Researcher: Which surface does the binder cover on our target, the bacterial GmrSD restriction endonuclease domain-containing protein? We start from a minibinder of 74 residues.

Target sequence: MSHLLSEFPINHSVAKYLLWKYEIHLEQQGKAGYSQTRFDRIISPELEHIAPTTEPENNPHGYDNYDEEFRNQSLNCLGNYLLLSKSHNCAVGNIPLAKKLETYNQNEQQREIKGLVPNNGIWSREIIQMRKDKIINVIMSNC

Starting binder: GLAELKRELERLQAYFFNLVYIFDLARYLVEKYPGDRATVARNSGIAAGAASLMRTVKRKMKRVKEAIAAEEAQ

Predicted structure:
């Protein structure tokens, strides 16, 4: 009974789609709806782990402590995902948060991330959960 | 208990998002290929089934959220 084999993980294709819907929402604050014809524009964005799956060796790195809970519940969570364009590839994903934030200027969800991290703050499991809840609420309400 | 209810909510949310993806894709295919009768028939059925399941899952999520709130109020 302690095994979690029946979980419904959101695969990367679904996660990209949900983050695309979320981006459209953020762009359209004040505009109506999704267009079905825009589904085929889910081309080329890469799915980024904001807190990287491999802990950076830097100290401090700007992310939460990489304990078992963080690794198992936060890293592969919708709140830790972000869309990047191919034309602005970030360096491979285990750089410090401050360096990532310098590159987050390509779309509304990237700009949102900059606003969620307080000065001298970290990209914490609490912020990840809050962002997950926000994205879920947007998708559920079709806003 | 409370932990199990929260896990059930997470399972239902993930299932709902898979249904959103399936529904939207099926609707897209109907719109893209309206002259392909097999594609339209198949994907109209998929969209209808996904929509029905989405309504059921939404109701279940509401009940689970209410049960969580009740447990937390104790």
């Amino acid at each position: 009974m302690s095994h979690l084999l029946s979980e419904f993980p959101i695969n990367h294709s679904v996660a990209k789609y949900l983050l695309w819907k979320y981006e459209i929402h953020l762009e359209q604050q004040g505009k109506a709806g999704y267009s079905q014809t825009r589904f085929d524009r889910i081309i080329s964005p890469e799915l980024e782990h904001i807190a990287p799956t491999t802990e950076p060796e830097n100290n401090p790195h700007g992310y939460d402590n990489y304990d078992e809970e963080f690794r198992n519940q936060s890293l592969n969570c919708l709140g830790n995902y972000l869309l990047l364009s191919k034309s602005h590839n970030c360096a491979v994903g285990n750089i410090p948060l401050a360096k990532k934030l310098e590159t987050y200027n390509q779309n509304e969800q990237q700009r949102e991330i900059k606003g969620l991290v307080p000065n001298n703050g970290i990209w914490s499991r609490e912020i990840i959960q809050m962002r997950k809840d926000k994205i879920i609420n947007v998708i559920m309400s079709n806003c | 208990g409370l932990a199990e209810l929260k896990r059930e909510l997470e399972r239902l949310q993930a299932y709902f998002f898979n249904l959103v993806y399936i529904f939207d894709l099926a609707r897209y295919l109907v719109e893209k290929y309206p002259g392909d009768r097999a594609t339209v028939a198949r994907n109209s059925g998929i969209a209808a089934g996904a929509a029905s399941l989405m309504r059921t899952v939404k109701r279940k999520m509401k009940r689970v959220k209410e049960a969580i709130a009740a447990e937390e109020a104790q």

Modeller: It covers a largely helical patch formed by stretches near the two ends of the target chain. All the structures and outcomes here are computed, and none has been tested experimentally.

Researcher: The starting design is our incumbent, the best so far. With Y28S, is predicted binding tightened or loosened?

Modeller: Seemingly neither. The mutation trades an aromatic ring on binder helix 1 for a small polar side chain. Neither design can be placed reliably on the target, so contacts offer no explanation. The incumbent stays.

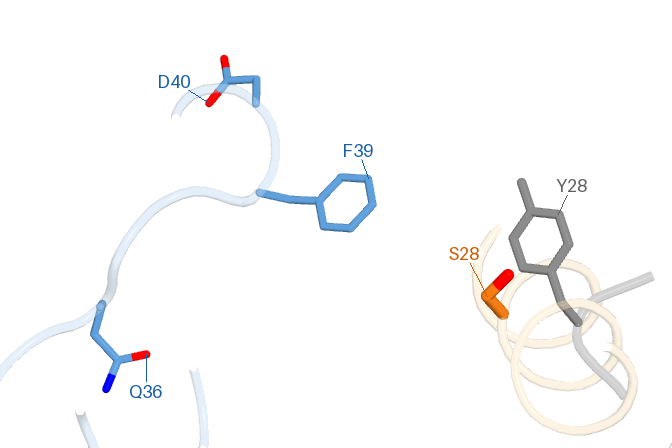
Y28S is shown with target Gln36, Phe39 and Asp40, the old side chain in gray, the new one in orange and target residues in blue. Dashes in these pictures mark polar contacts in a single prediction; the text goes by what most predictions agree on, which may be fewer bonds.

Researcher: Statement: Y21Q would impair predicted recognition of the target. True?

Modeller: True, recognition is expected to suffer. Glutamine keeps a polar tip at this helix 1 position but gives up the ring. The lost aromatic surface may matter, though both poses are too uncertain to show it.

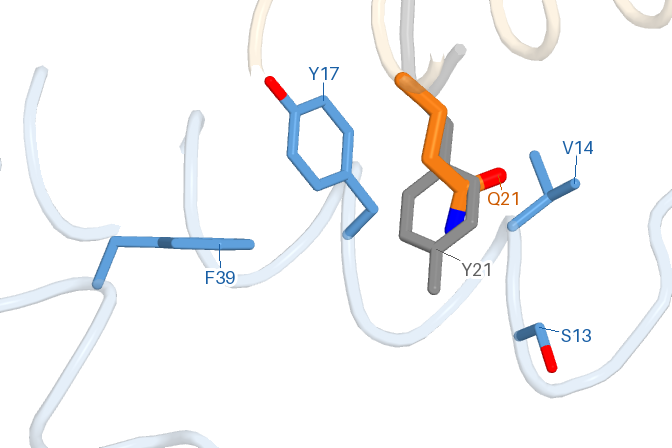
Y21Q is shown with target Ser13, Val14, Tyr17 and Phe39.

Researcher: Should E10Y+N18A be avoided?

Modeller: Yes, predicted binding drops. Helix 1 exchanges an acid for an aromatic ring and an amide for a methyl group. With no dependable pose before or after, I cannot trace the loss to either mutation.

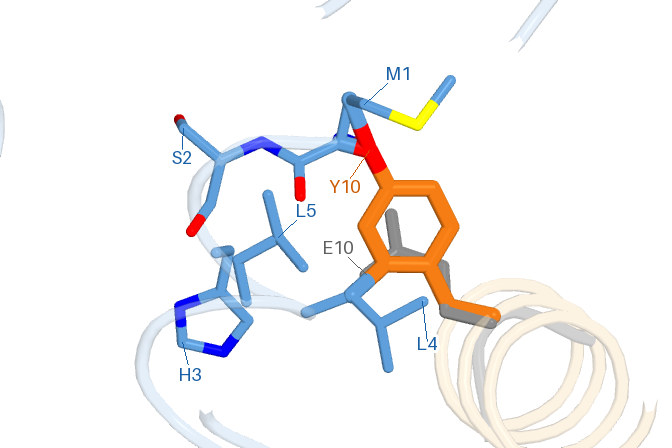
E10Y is shown with target Met1, Ser2, His3, Leu4 and Leu5, the old binder laid onto the new pose.

Researcher: Claim: the Y15I+K58Y candidate and the incumbent are predicted to bind about equally. True or false?

Modeller: False; the candidate is predicted to bind worse. It removes a ring from helix 1 and replaces a positive charge on helix 2 with a ring. The binder's placement remains unresolved, as does the cause.

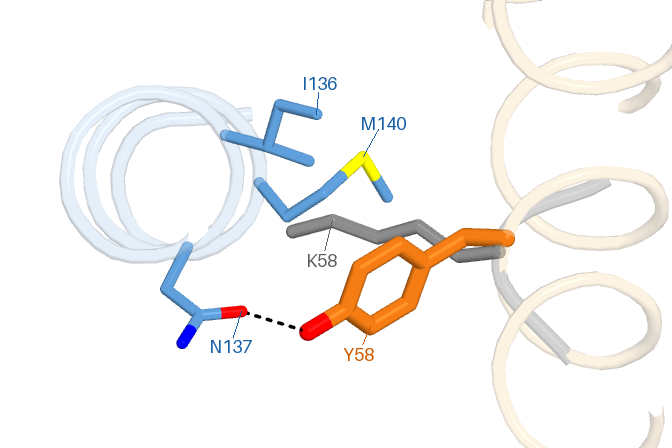
K58Y is shown with target Ile136, Asn137 and Met140, the old binder laid onto the new pose.

Researcher: Does R7K+M61F tighten or loosen modelled binding?

Modeller: Neither, apparently. Binder position 7 on helix 1 stays positive, and position 61 on helix 2 stays hydrophobic. There is still no trustworthy pose, and the starting design remains the incumbent.

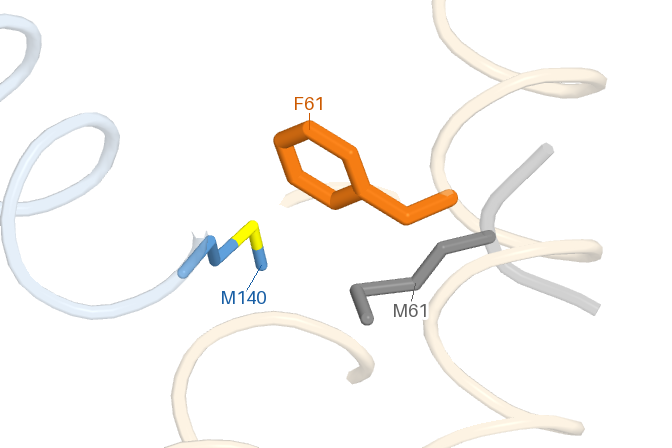
M61F is shown with target Met140.

Researcher: Suppose I say that F17L would impair predicted recognition. True?

Modeller: Not true; predicted recognition improves greatly. With Phe17 the binder has no settled placement, whereas Leu17, on helix 1, nestles against target Ile10, Leu18, Ile136 and Ile139. These form a hydrophobic pocket drawn from both ends of the target chain. I infer that a branched aliphatic side chain fits there better than a broad, rigid ring. This candidate becomes the incumbent.

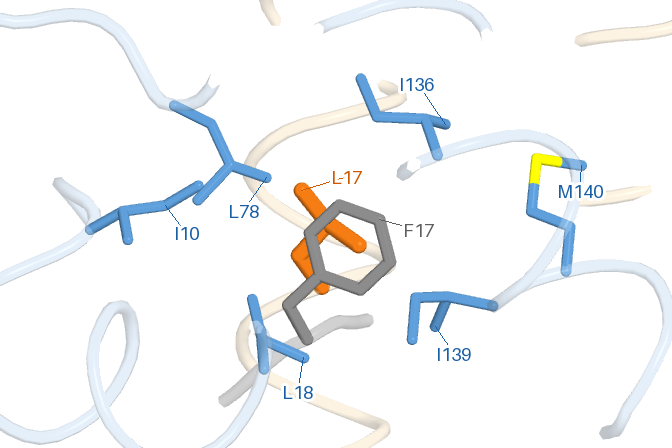
F17L is shown with target Ile10, Leu18, Leu78, Ile136, Ile139 and Met140.

Researcher: Is Y21L+D24F something to avoid?

Modeller: Yes, computed binding drops sharply. On the incumbent's helix 1, Tyr21 rests against target Val14 and Tyr17. Binder Asp24 lies against that same tyrosine, hydrogen bonds to it and forms a salt bridge with target Lys21. The candidate has no reliable pose. Phenylalanine can supply neither of the acid's polar interactions, which is a plausible cause, but losing the ring at binder position 21 may contribute too.

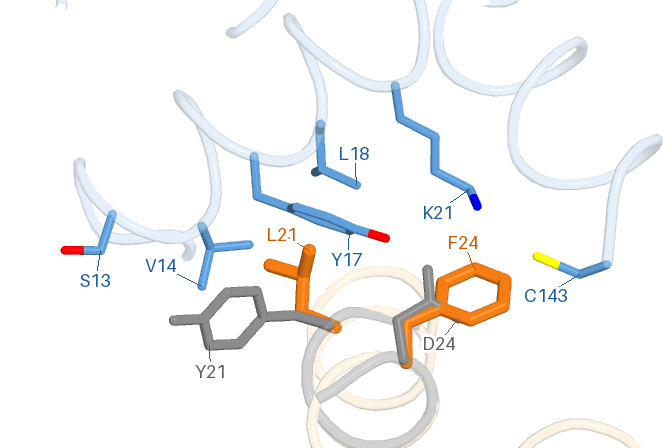
Y21L+D24F is shown with target Ser13, Val14, Tyr17, Leu18, Lys21 and Cys143, the candidate laid onto the earlier design's pose.

Researcher: True or false: the F23R candidate and the incumbent have about equal predicted affinity?

Modeller: False; the candidate is predicted to bind better. Phe23, on binder helix 1, has no consistent target contact, and Arg23 only grazes target Cys143. Elsewhere, binder Tyr21 gains contact with target Ser13, and binder Leu25 and Tyr28 with target Phe39, while binder Tyr15 leaves target Leu4. The benefit may therefore come from a shift in how the helix sits. F23R joins F17L in the incumbent.

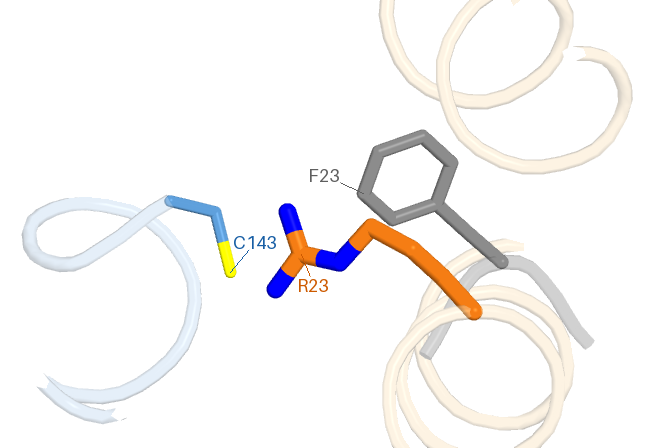
F23R is shown with target Cys143.

Researcher: With L17E+E31Y, is computed binding tightened or loosened?

Modeller: Greatly loosened, by the look of the prediction. Binder Leu17 fills the hydrophobic pocket, while Glu31, farther along helix 1, makes no lasting contact. After both mutations the binder cannot be placed with confidence. Burying a charge among the target's leucine and isoleucines is the likelier problem, although the pair does not isolate it.

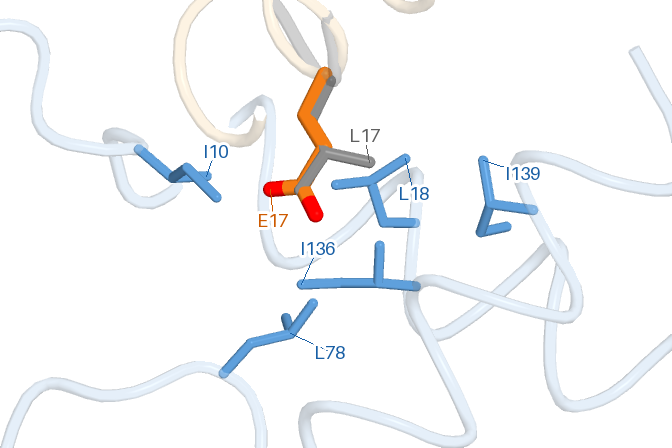
L17E is shown with target Ile10, Leu18, Leu78, Ile136 and Ile139, the candidate laid onto the earlier design's pose.

Researcher: Statement: Y15L would impair modelled recognition. True?

Modeller: Not true; recognition is predicted to stay steady. Tyr15, on binder helix 1, leans on target Phe8 in a loop, and leucine keeps no regular contact with the target. That aromatic pairing seems dispensable. The incumbent is unchanged.

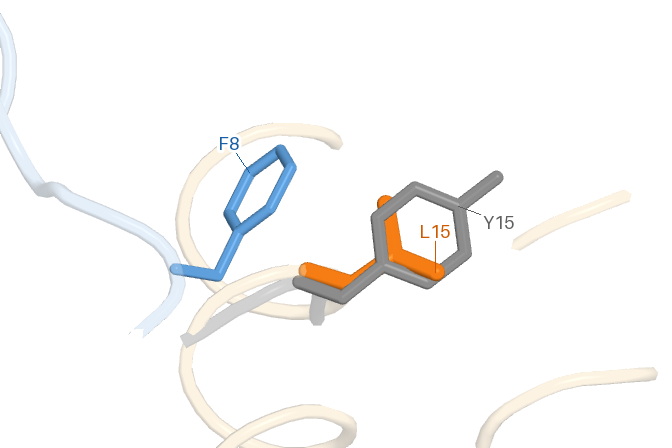
Y15L is shown with target Phe8.

Researcher: Should we avoid L17W+R23Y?

Modeller: Yes, expected binding falls steeply. Binder Leu17's pocket contacts and Arg23's light touch on target Cys143 give way to an uncertain pose. Tryptophan may be too bulky for the pocket, which would agree with leucine outperforming phenylalanine there. However, restoring a ring at binder position 23 could also cost something.

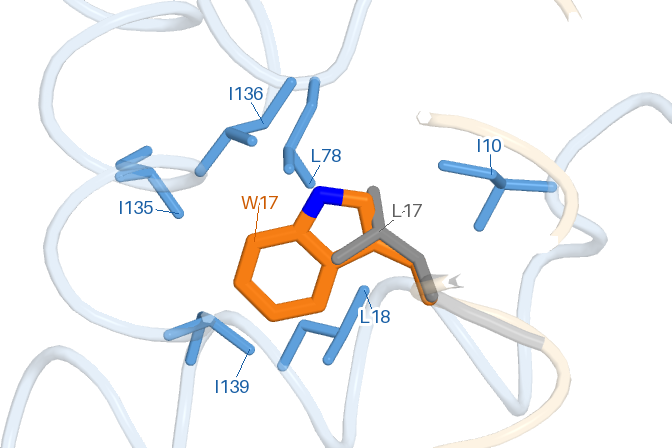
L17W is shown with target Ile10, Leu18, Leu78, Ile135, Ile136 and Ile139, the candidate laid onto the earlier design's pose.

Researcher: Claim: the Q13W candidate roughly matches the incumbent in predicted binding. True or false?

Modeller: False; its predicted binding is worse. Glutamine and tryptophan at this helix 1 position both lie against target Ile136, so the larger side chain finds no new partner. The contacts do not explain the decline.

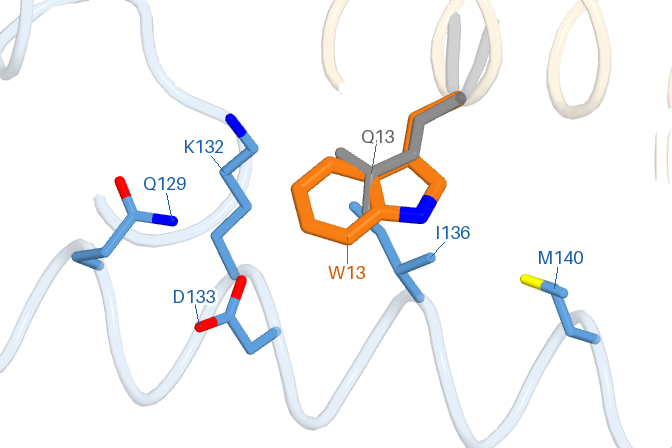
Q13W is shown with target Gln129, Lys132, Asp133, Ile136 and Met140.

Researcher: Is binding expected to tighten or loosen with F16L+V20L?

Modeller: To loosen, going by the prediction. On binder helix 1, Phe16 covers target Met140 and Cys143, but leucine there retains only Met140. Binder Val20 sits snugly against target Ile139 and Cys143, whereas Leu20 merely brushes those and target Leu18.

Other contacts move too. Binder Leu17 exchanges target Ile139 for Met140, binder Asp24 loses its salt bridge to target Lys21, and binder Lys58 shifts its hydrogen bond from the backbone of target Met140 to that of Cys143. Both mutations preserve hydrophobicity, so shape probably matters, though neither can be blamed alone.

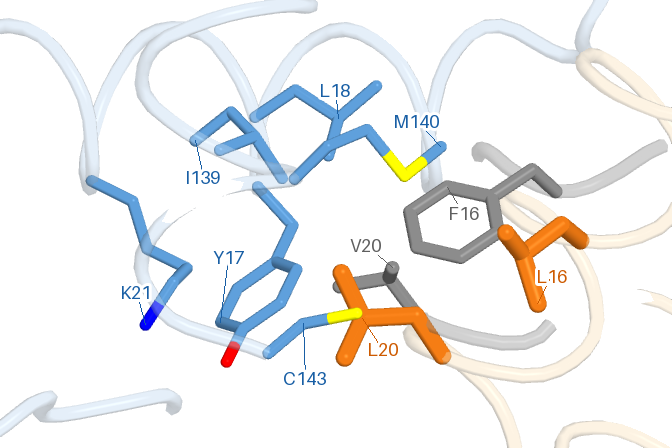
F16L+V20L is shown with target Tyr17, Leu18, Lys21, Ile139, Met140 and Cys143.

Researcher: Is it true that I22T+M61V would impair predicted recognition?

Modeller: No; recognition is expected to improve. Neither isoleucine nor threonine at binder position 22, on helix 1, holds a target contact. On helix 2, Val61 meets target Met140 just as Met61 does. The contacts leave the gain unexplained, and either mutation could be responsible. Both pass into the new incumbent.

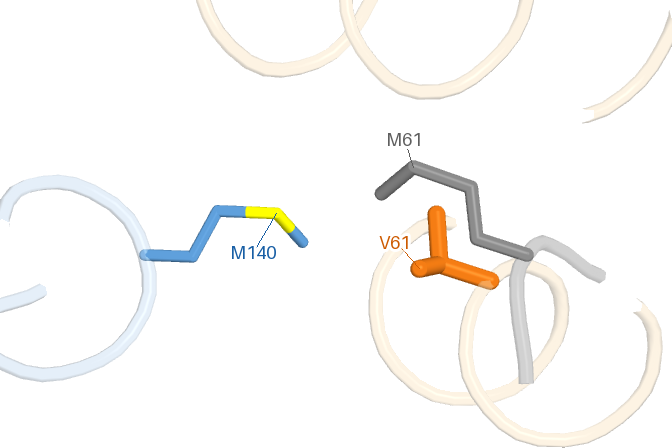
M61V is shown with target Met140.

Researcher: Should T56I+K65M be avoided?

Modeller: Not necessarily; it is predicted to be neutral. Both sit on binder helix 2, where position 56 has no persistent target contact either way. Binder Lys65 hydrogen bonds to target Asn137, and methionine gives that up. The bond may be worth little, since water can satisfy such polar groups. Neither mutation is kept.

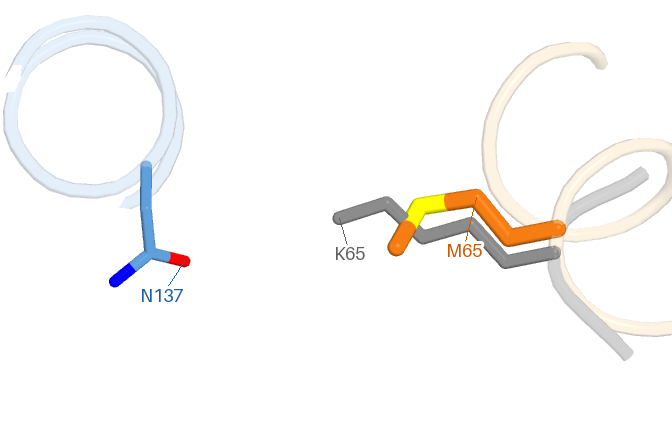
K65M is shown with target Asn137.

Researcher: Claim: the A14K candidate and the incumbent bind about equally in the predictions. True or false?

Modeller: True, about equally as modelled. Ala14, on binder helix 1, just reaches target Phe8, while the longer lysine lies against target Ile10. Binder Tyr15 also picks up target Leu5 and Ser6. The added contacts bring no evident advantage, so the incumbent stands.

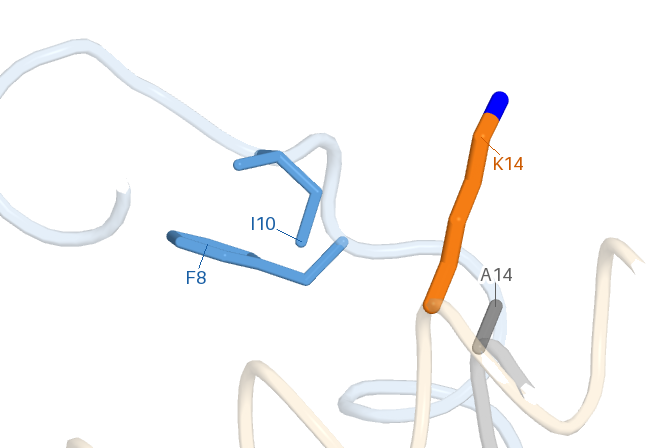
A14K is shown with target Phe8 and Ile10.

Researcher: With Y21F, is predicted binding tightened or loosened?

Modeller: Seemingly neither. Both rings on binder helix 1 contact target Val14 and Tyr17, and removing the hydroxyl trades target Ser13 for Phe39. The ring appears to be what counts, consistent with the poorer results for glutamine and, in a paired mutation, leucine. The incumbent keeps Tyr21.

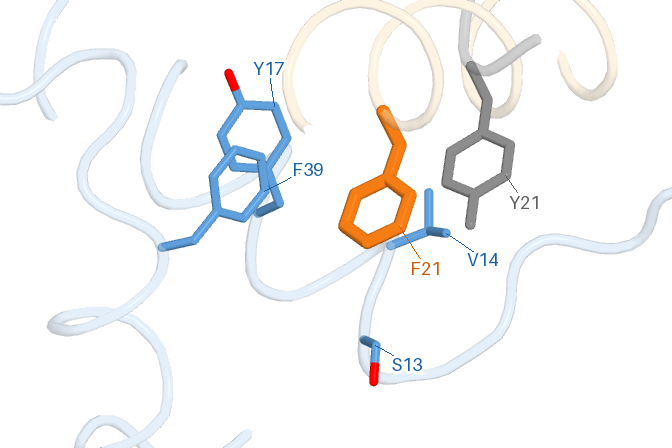
Y21F is shown with target Ser13, Val14, Tyr17 and Phe39.

Researcher: Which design ranks best overall?

Modeller: The one carrying F17L+I22T+F23R+M61V. It is predicted to bind far better than the start, with a confidently modelled interface.

Its sequence: GLAELKRELERLQAYFLNLVYTRDLARYLVEKYPGDRATVARNSGIAAGAASLMRTVKRKVKRVKEAIAAEEAQ

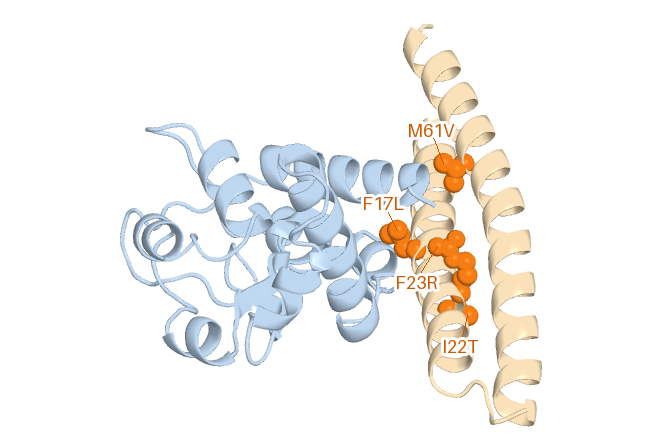
The whole final complex is shown with the target pale blue, the binder pale orange and side chains that differ from the start as orange spheres.

Researcher: What does this target want from a binder?

Modeller: Above all, the predictions favor leucine at binder position 17, in the pocket of target Ile10, Leu18, Ile136 and Ile139. Around it on helix 1, they favor keeping Phe16 and Val20 against the target's C-terminal end, an aromatic ring at position 21 against target Val14 and Tyr17, and glutamine over tryptophan at position 13. They also prefer arginine to phenylalanine at binder position 23, even though it ends up near the like charge of target Lys21.

On helix 2, binder Met54 meets target Cys143 and binder Val61 meets target Met140, with Val61 supported only together with Thr22. Polar contacts complete the modelled interface. Binder Glu10 and Asp24 form salt bridges with target Lys132 and Lys21 respectively, and binder Lys58 hydrogen bonds to the backbone of target Met140 and Cys143. The predictions favor retaining these charges, although that evidence comes from paired mutations.

Binder positions 14, 15 and 65 appear more tolerant. The predictions argue against an aromatic ring at binder position 17 and, less directly, against a charge there or a hydrophobic replacement for Asp24.